# Nanobody substitutions against a GAD-related domain-containing protein

An aspartate in a loop marks this site on a GAD-related domain-containing protein. Nearby, one helical stretch presents alanine and aromatic side chains, another carries a second aspartate, and a further loop supplies an arginine.

Target sequence: MPESIALQPFVDAYPPDPGVRVPGEAFLAYGVAHFPEALIELWRAHGLGFYGDQQIALVDPGVWTDSLQTWLGTGVTSIPFAVTSFGHIYHYDHVDGADRIQCLDPHFQNNVVIPGDMTDFFNQHLPSRSSHLADLRALRQGARDARGALAADEIYFFTPMLALGGQVRQENLDKGNGPVHLDIVHQMVRQHVHQR

Starting nanobody: AVQLQASGGGFVQPGGSLRLSCAASGFTFSSYNMGWFRQAPGKEREFVSAIDRFTGTGYYADSVKGRFTISRDNSKNTVYLQMNSLRAEDTATYYCAATRNFDFQAEFFDYWGQGTQVTVSS

Co-folded model of the target and the binder:
Amino acid sequence: MPESIALQPFVDAYPPDPGVRVPGEAFLAYGVAHFPEALIELWRAHGLGFYGDQQIALVDPGVWTDSLQTWLGTGVTSIPFAVTSFGHIYHYDHVDGADRIQCLDPHFQNNVVIPGDMTDFFNQHLPSRSSHLADLRALRQGARDARGALAADEIYFFTPMLALGGQVRQENLDKGNGPVHLDIVHQMVRQHVHQR
Amino acid sequence: AVQLQASGGGFVQPGGSLRLSCAASGFTFSSYNMGWFRQAPGKEREFVSAIDRFTGTGYYADSVKGRFTISRDNSKNTVYLQMNSLRAEDTATYYCAATRNFDFQAEFFDYWGQGTQVTVSS
């Protein structure tokens, strides 16, 4: 069984956590229709769930699509496939013959394109010092020590939220359901802007 | 309260057809993938079919491919299962269910109907 997969460098850097699960046949068929083979191969070899001691989750898109649409509009065609422990949503589509990978940052309300294909994203971008995984490692460790490990689809966040003047401090860390929190942040940011 | 009301079951001879319906209320139907599961006495519940909320793409267990067709009508909050070429092994209680997930394993379905009985017998 130990033939190396295309995303093996990612798996070596961020090993699957206990509880990662290979999804069912219907999900894999959905994946073949929408994602590059490298990601399908990773799902078959290890599955959905947390990787790298909860630094990143490979997720079921259905859980996170509504959050993406709330933030970016119902016209968004890209599909979420990974979420950091702080709720950054990585999402994918295929545009003009090439992979396009984007990152929605709920804390700073931006959405940026990450250069490269799916293999570059997992094997080069995520392990790099420029990724959210590297930038937030100490803060994630502090959040875990103070609030405990994440359950499925949970994220860490700040209370008060950064978008409305909260500060990046250990004592401000909290956790909760990711999609719920992202909806709250979006609602509060919209209300704050409209009150001006 | 959430309700999934399955209907359309009955007695049918092998080779016959039935159409199951599942009327939903108490949640935003268009935001959910819908599925059908079945359970025969003494057996575990098994996946039959599901339909994607975005594209309307149907997914099927191998045992029913080519014979069953899933469809949905968002204006009526209803999912259907057209069952053709029925066999004795299709005899079961059929349950409709709803999930946001695209992994259609039973544990990921949030809402379940009470079921409708399908009996295929000579």

Numbering is sequential along each chain and follows no antibody scheme. All structures and effects on binding are computed rather than measured.

At the start, the binder's CDR3 residues N101, F102 and D103 surround the loop aspartate, target D60. Binder R53 and R100 pair with target D66, while binder Y59 and F104 rest against target A26. Each design is built on, and compared with, the best design so far.

## 1. R53L and E107V

With R53L in CDR2 and E107V in CDR3, the design ranks worse. Binder R53 forms a salt bridge with target D66 and a hydrogen bond to the G62 backbone, while binder E107 only grazes target R21. Leucine cannot replace those polar contacts, which may explain the drop, but the variant's pose is uncertain. Neither substitution is kept.

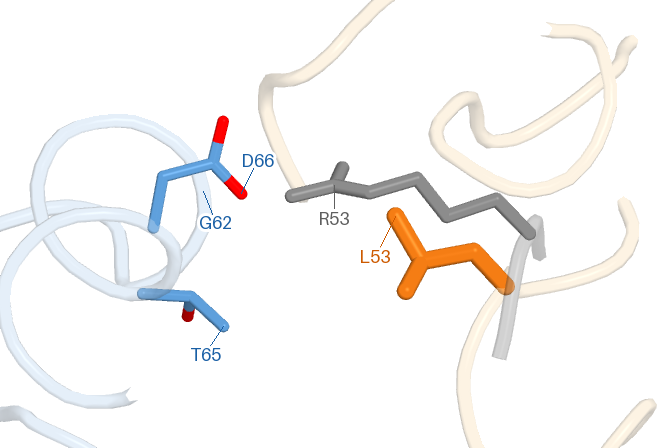
R53L beside target G62, T65 and D66, with the old side chain gray, the new one orange and target residues blue. Throughout, dashed lines are the polar contacts of just the one model drawn; only those that persist from model to model count as bonds in the text.

## 2. Y59P and F102Y

Y59P in CDR2 and F102Y in CDR3 are together predicted to impair binding, and both are dropped. Binder Y59 lies against target A26 and Y30, and binder F102 against target F27, Y30, P61 and G62. The variant cannot be placed reliably. Proline removes a ring and could distort the backbone, though either change may be responsible.

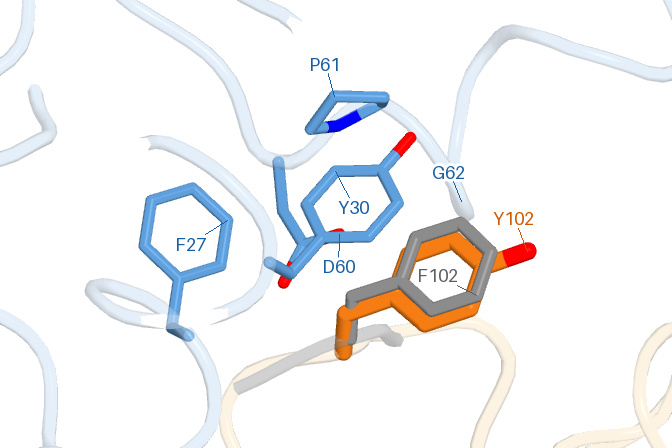
F102Y among target F27, Y30, D60, P61 and G62.

## 3. F54L and N101D

Combining F54L in CDR2 with N101D in CDR3 lowers predicted affinity. Beforehand, binder F54 leans on target T65 and binder N101 hydrogen-bonds to target D60. The new contacts are uncertain, but an aspartate facing D60 would plausibly be repelled. The starting design stays.

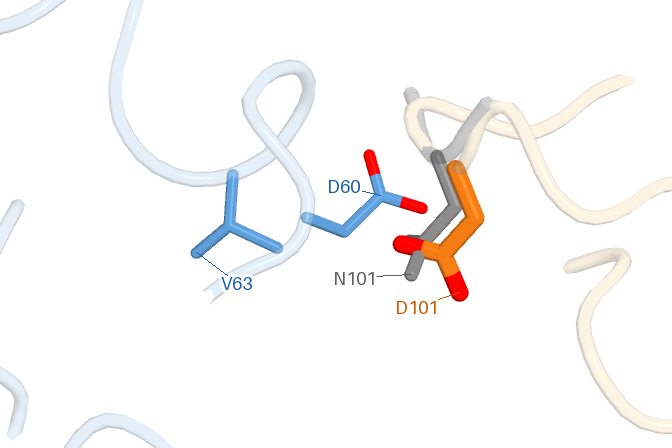
N101D near target D60 and V63.

## 4. R53A

R53A alone makes the design less likely to bind, by the model, and is discarded. Alanine cannot reproduce the arginine's bonds to target D66 and the G62 backbone. No dependable pose emerges, but this single change suggests that the long, positive side chain contributes in the starting design.

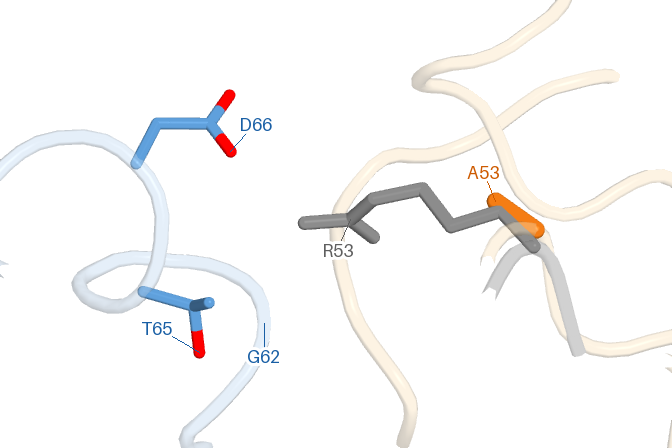
R53A laid onto the earlier design's pose, with target G62, T65 and D66.

## 5. F54S

F54S is predicted to improve binding and gives the best design so far. The phenylalanine touches target T65, whereas serine makes no lasting target contact, and binder R53 also loses its salt bridge to target D66. These losses do not explain the gain. A small polar residue may simply suit the CDR2 loop better.

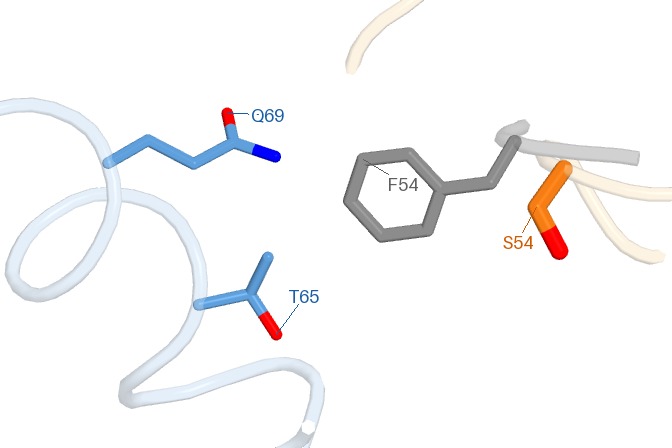
F54S beside target T65 and Q69.

## 6. N101F

N101F ranks far worse, so the asparagine stays. Binder N101 fits against target D60, while the phenylalanine variant has no reliable placement. A bulky nonpolar ring probably suits this position poorly, since it could crowd the carboxylate without offering a hydrogen bond.

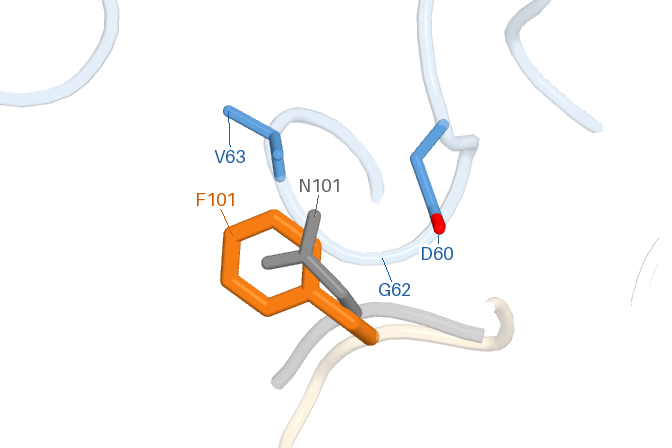
N101F with target D60, G62 and V63.

## 7. F108I

F108I in CDR3 is expected to reduce affinity and is not kept. Isoleucine settles against target R21, which the phenylalanine only brushes, and binder N101 regains a hydrogen bond to target D60. Both changes look favorable, so the contacts leave the result unexplained.

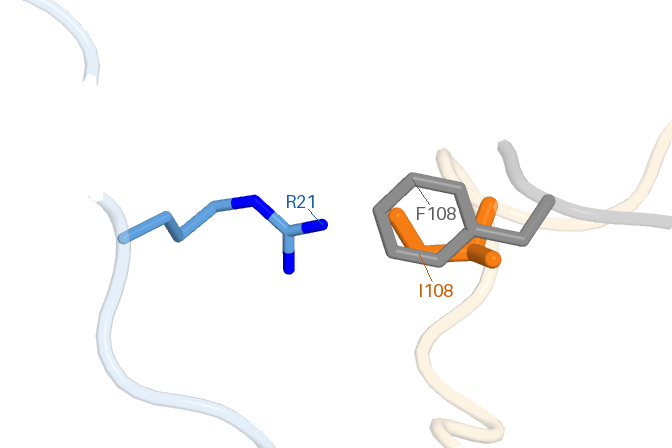
F108I next to target R21.

## 8. F102Y and Q105L

Predicted affinity is higher with F102Y and Q105L in CDR3, and both carry forward. Binder Y102 preserves the contacts with target F27, Y30 and G62, along with its backbone hydrogen bond to D60. Where binder Q105 skims the target loop from R21 to G24, leucine rests on R21, perhaps using the arginine's hydrocarbon stem. Binder N101 also gains a hydrogen bond to target D60. Neither substitution can be credited alone.

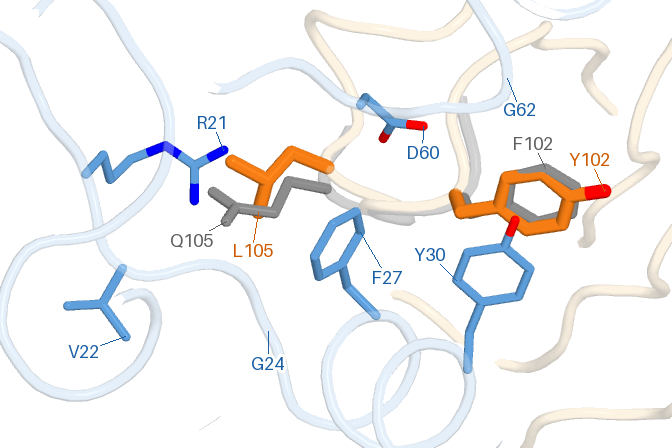
F102Y and Q105L with target R21, V22, G24, F27, Y30, D60 and G62.

## 9. S31Y and L105N

S31Y in CDR1 and L105N make the design far less likely to bind, by the model. Binder position 31 loses a faint contact with target D66, position 105 lets go of target R21, and binder R53 loses its hydrogen bond to the target's G62 backbone. The pattern fits a useful nonpolar contact at 105 without isolating it. Both substitutions are dropped.

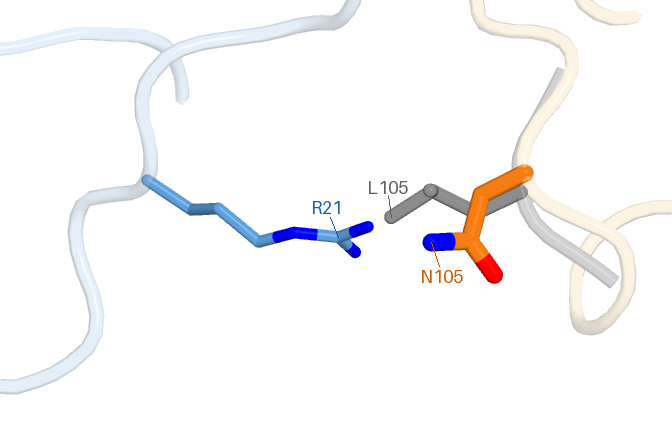
L105N near target R21.

## 10. F104M

The design with F104M in CDR3 ranks worse and is set aside. Methionine still meets target A26, and binder Y59 gains contact with target A29, but binder R53 no longer bonds to the target's G62 backbone. A rigid ring may cover this helix surface better than a flexible chain.

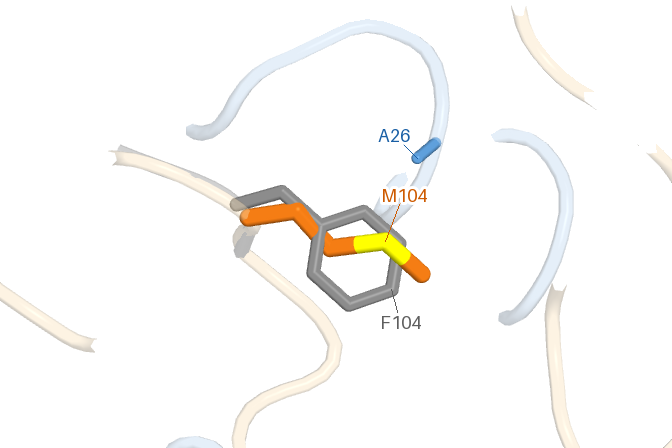
F104M against target A26.

## 11. R100K and F104Y

Together, R100K and F104Y in CDR3 are expected to enhance affinity, making this the best design so far. Lysine maintains the salt bridge with target D66, and tyrosine maintains the contact with target A26. Charge and aromatic character are both preserved, and the contacts do not reveal which substitution helps or why.

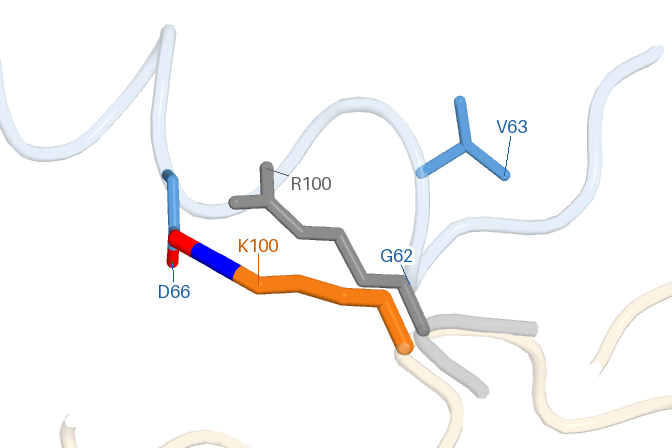
R100K with target G62, V63 and D66.

## 12. Y59I and D103Q

Y59I with D103Q is predicted to impair binding sharply, and neither is retained. Isoleucine still touches target A26. In the best design so far, binder D103 forms a salt bridge with target R21 and a hydrogen bond to the G24 backbone. Glutamine loses both, although it keeps the contacts with target P23, F27 and D60 and reaches L48. Binder N101 also loses its hydrogen bond to target D60. Binder E107 now pairs with target R21, apparently without making up for these losses.

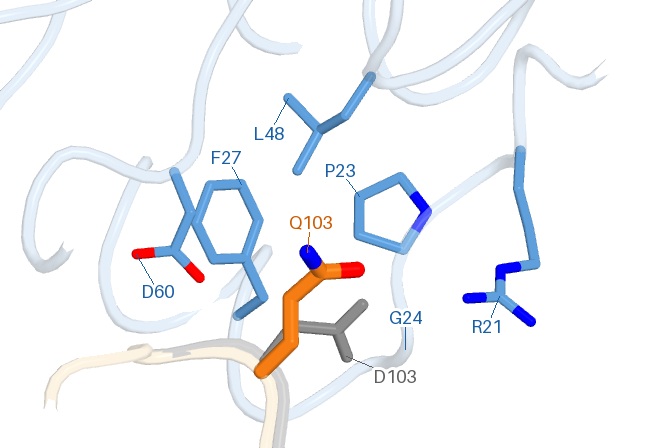
D103Q among target R21, P23, G24, F27, L48 and D60.

## 13. D52F and L105K

With D52F in CDR2 and L105K, predicted affinity is far lower. Both original residues contact the target only lightly here. Binder F52 now lies against target Y30 and binder K105 hydrogen-bonds to the target's V22 backbone, but binder D103 loses its salt bridge to target R21. A positive charge beside that arginine may disturb the pairing, though the added ring could also matter. Both are discarded.

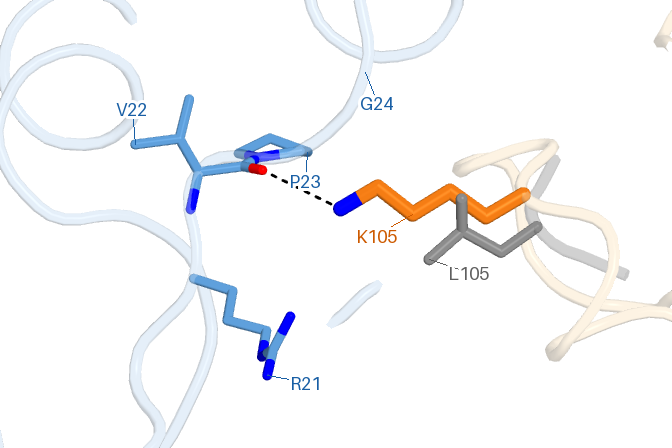
L105K beside target R21, V22, P23 and G24.

## 14. Y104F and F108R

Pairing Y104F with F108R gives a design that ranks worse and is not kept. Phenylalanine at 104 still covers target A26. Binder F108 scarcely reaches target R21, whereas arginine brings a like charge close to it, and binder N101 loses its hydrogen bond to target D60. Repulsion is a plausible cause, but the missing hydroxyl at 104 may contribute.

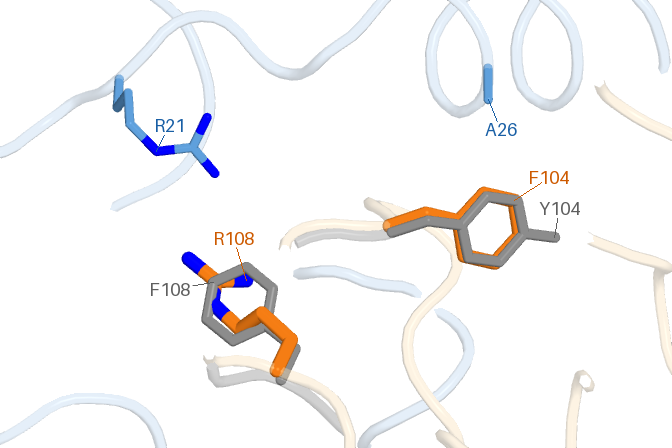
Y104F and F108R with target R21 and A26.

## 15. Y59R and F108Y

Y59R and F108Y are expected to reduce affinity greatly, so both are dropped. Binder position 59 still rests on target A26, and position 108 still only grazes target R21, so the contacts do not explain the fall. One possibility is that a charged side chain sits poorly on the nonpolar alanine.

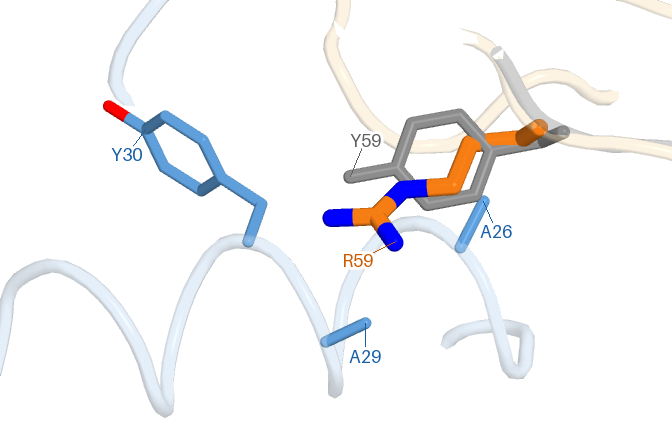
Y59R near target A26, A29 and Y30.

## 16. R53D and D103Y

The design carrying R53D and D103Y is far less likely to bind, by the model. Binder R53 by now only brushes target G62 and T65, while binder D103 bonds to target R21 and G24. The new pose is uncertain. Tyrosine removes the charge facing R21, and aspartate at 53 might be repelled by target D66. Neither carries forward.

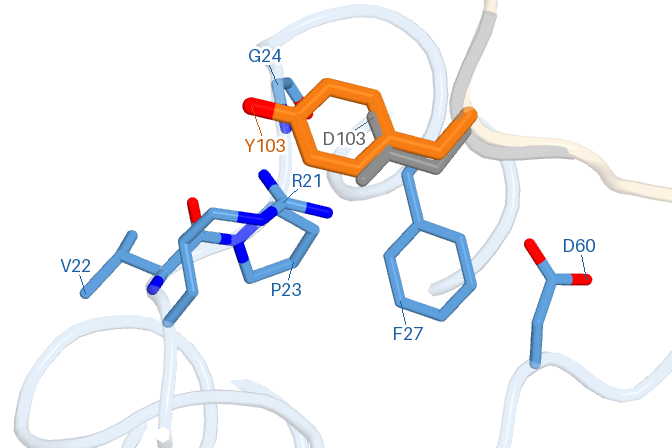
D103Y laid onto the earlier design's pose, with target R21, V22, P23, G24, F27 and D60.

## 17. R53N and Y102F

R53N plus Y102F is predicted to impair binding and is not adopted. Asparagine gives up the arginine's light contact with target G62 and T65. Phenylalanine keeps the tyrosine's contacts with target F27, Y30, G62 and D60. The lost charge or the lost hydroxyl could matter, and the contacts do not settle which.

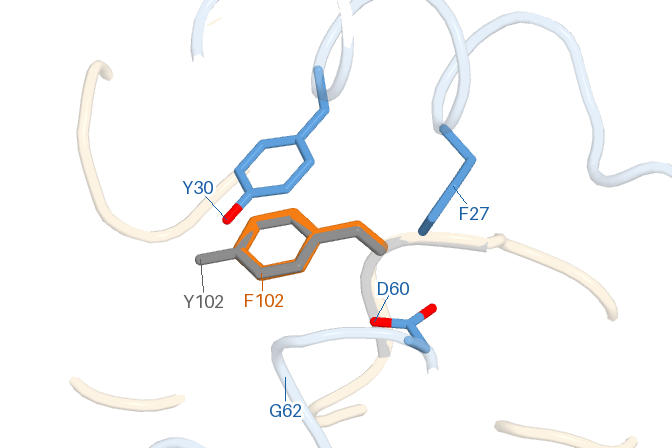
Y102F among target F27, Y30, D60 and G62.

## 18. D52A and D103F

With D52A and D103F, the design ranks far worse, and both aspartates stay. Binder D52 hardly meets target Y30, whereas binder D103 fits against target P23 and F27 and bonds to R21 and G24. The variant cannot be positioned with confidence. Losing the polar bonds at 103 seems the likelier cause, although D52A is not tested separately.

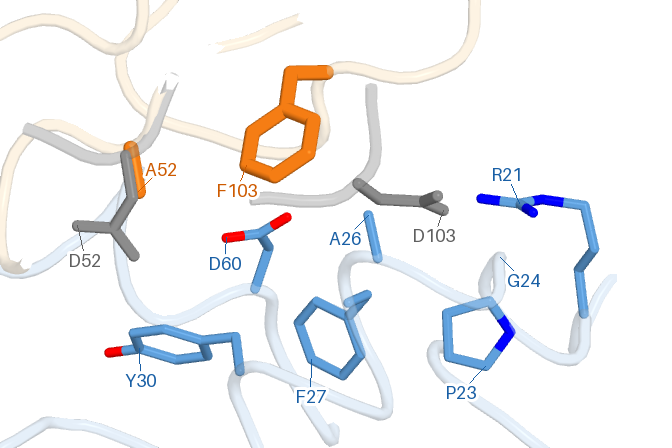
D103F and D52A laid onto the earlier design's pose, with target residues including R21, G24, F27, Y30 and D60.

## The best design and what the predictions favor

Design 11 is the best overall, carrying F54S, R100K, F102Y, F104Y and Q105L. It ranks far better than the start, and its interface is predicted with confidence.

Final nanobody: AVQLQASGGGFVQPGGSLRLSCAASGFTFSSYNMGWFRQAPGKEREFVSAIDRSTGTGYYADSVKGRFTISRDNSKNTVYLQMNSLRAEDTATYYCAATKNYDYLAEFFDYWGQGTQVTVSS

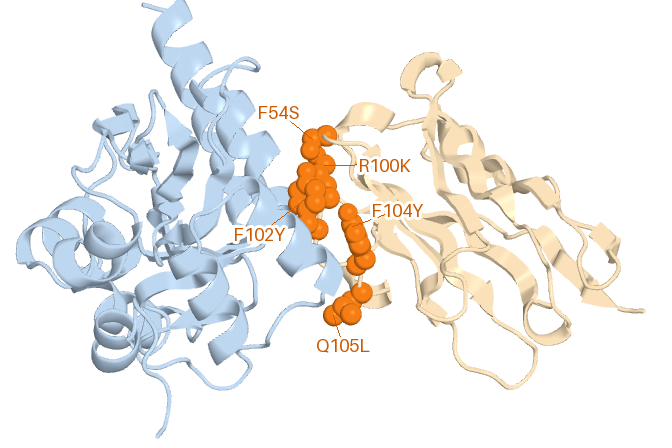
The final complex, with the target pale blue, the binder pale orange and side chains that differ from the start as orange spheres.

The predictions favor an interface carried by binder CDR3 positions 100 to 104. Position 100 supplies a positive charge for target D66, and 101 a small neutral amide for target D60. An aromatic ring at 102 lies against target F27, Y30 and G62. Aspartate at 103 links target R21 and the G24 backbone, while the binder backbone at 102 and 103 holds target D60. Aromatic residues at binder 104 and 59 cover target A26. The best design uses tyrosine at all three aromatic positions, though the benefit of the hydroxyl is never isolated.

Around this core, the predictions favor binder R53, S54, L105 and F108. They argue against bulk at 101 and a flexible chain at 104. Paired substitutions give less direct warnings against replacing D103 or Y59, putting an acid beside target D60, and bringing positive charge close to target R21.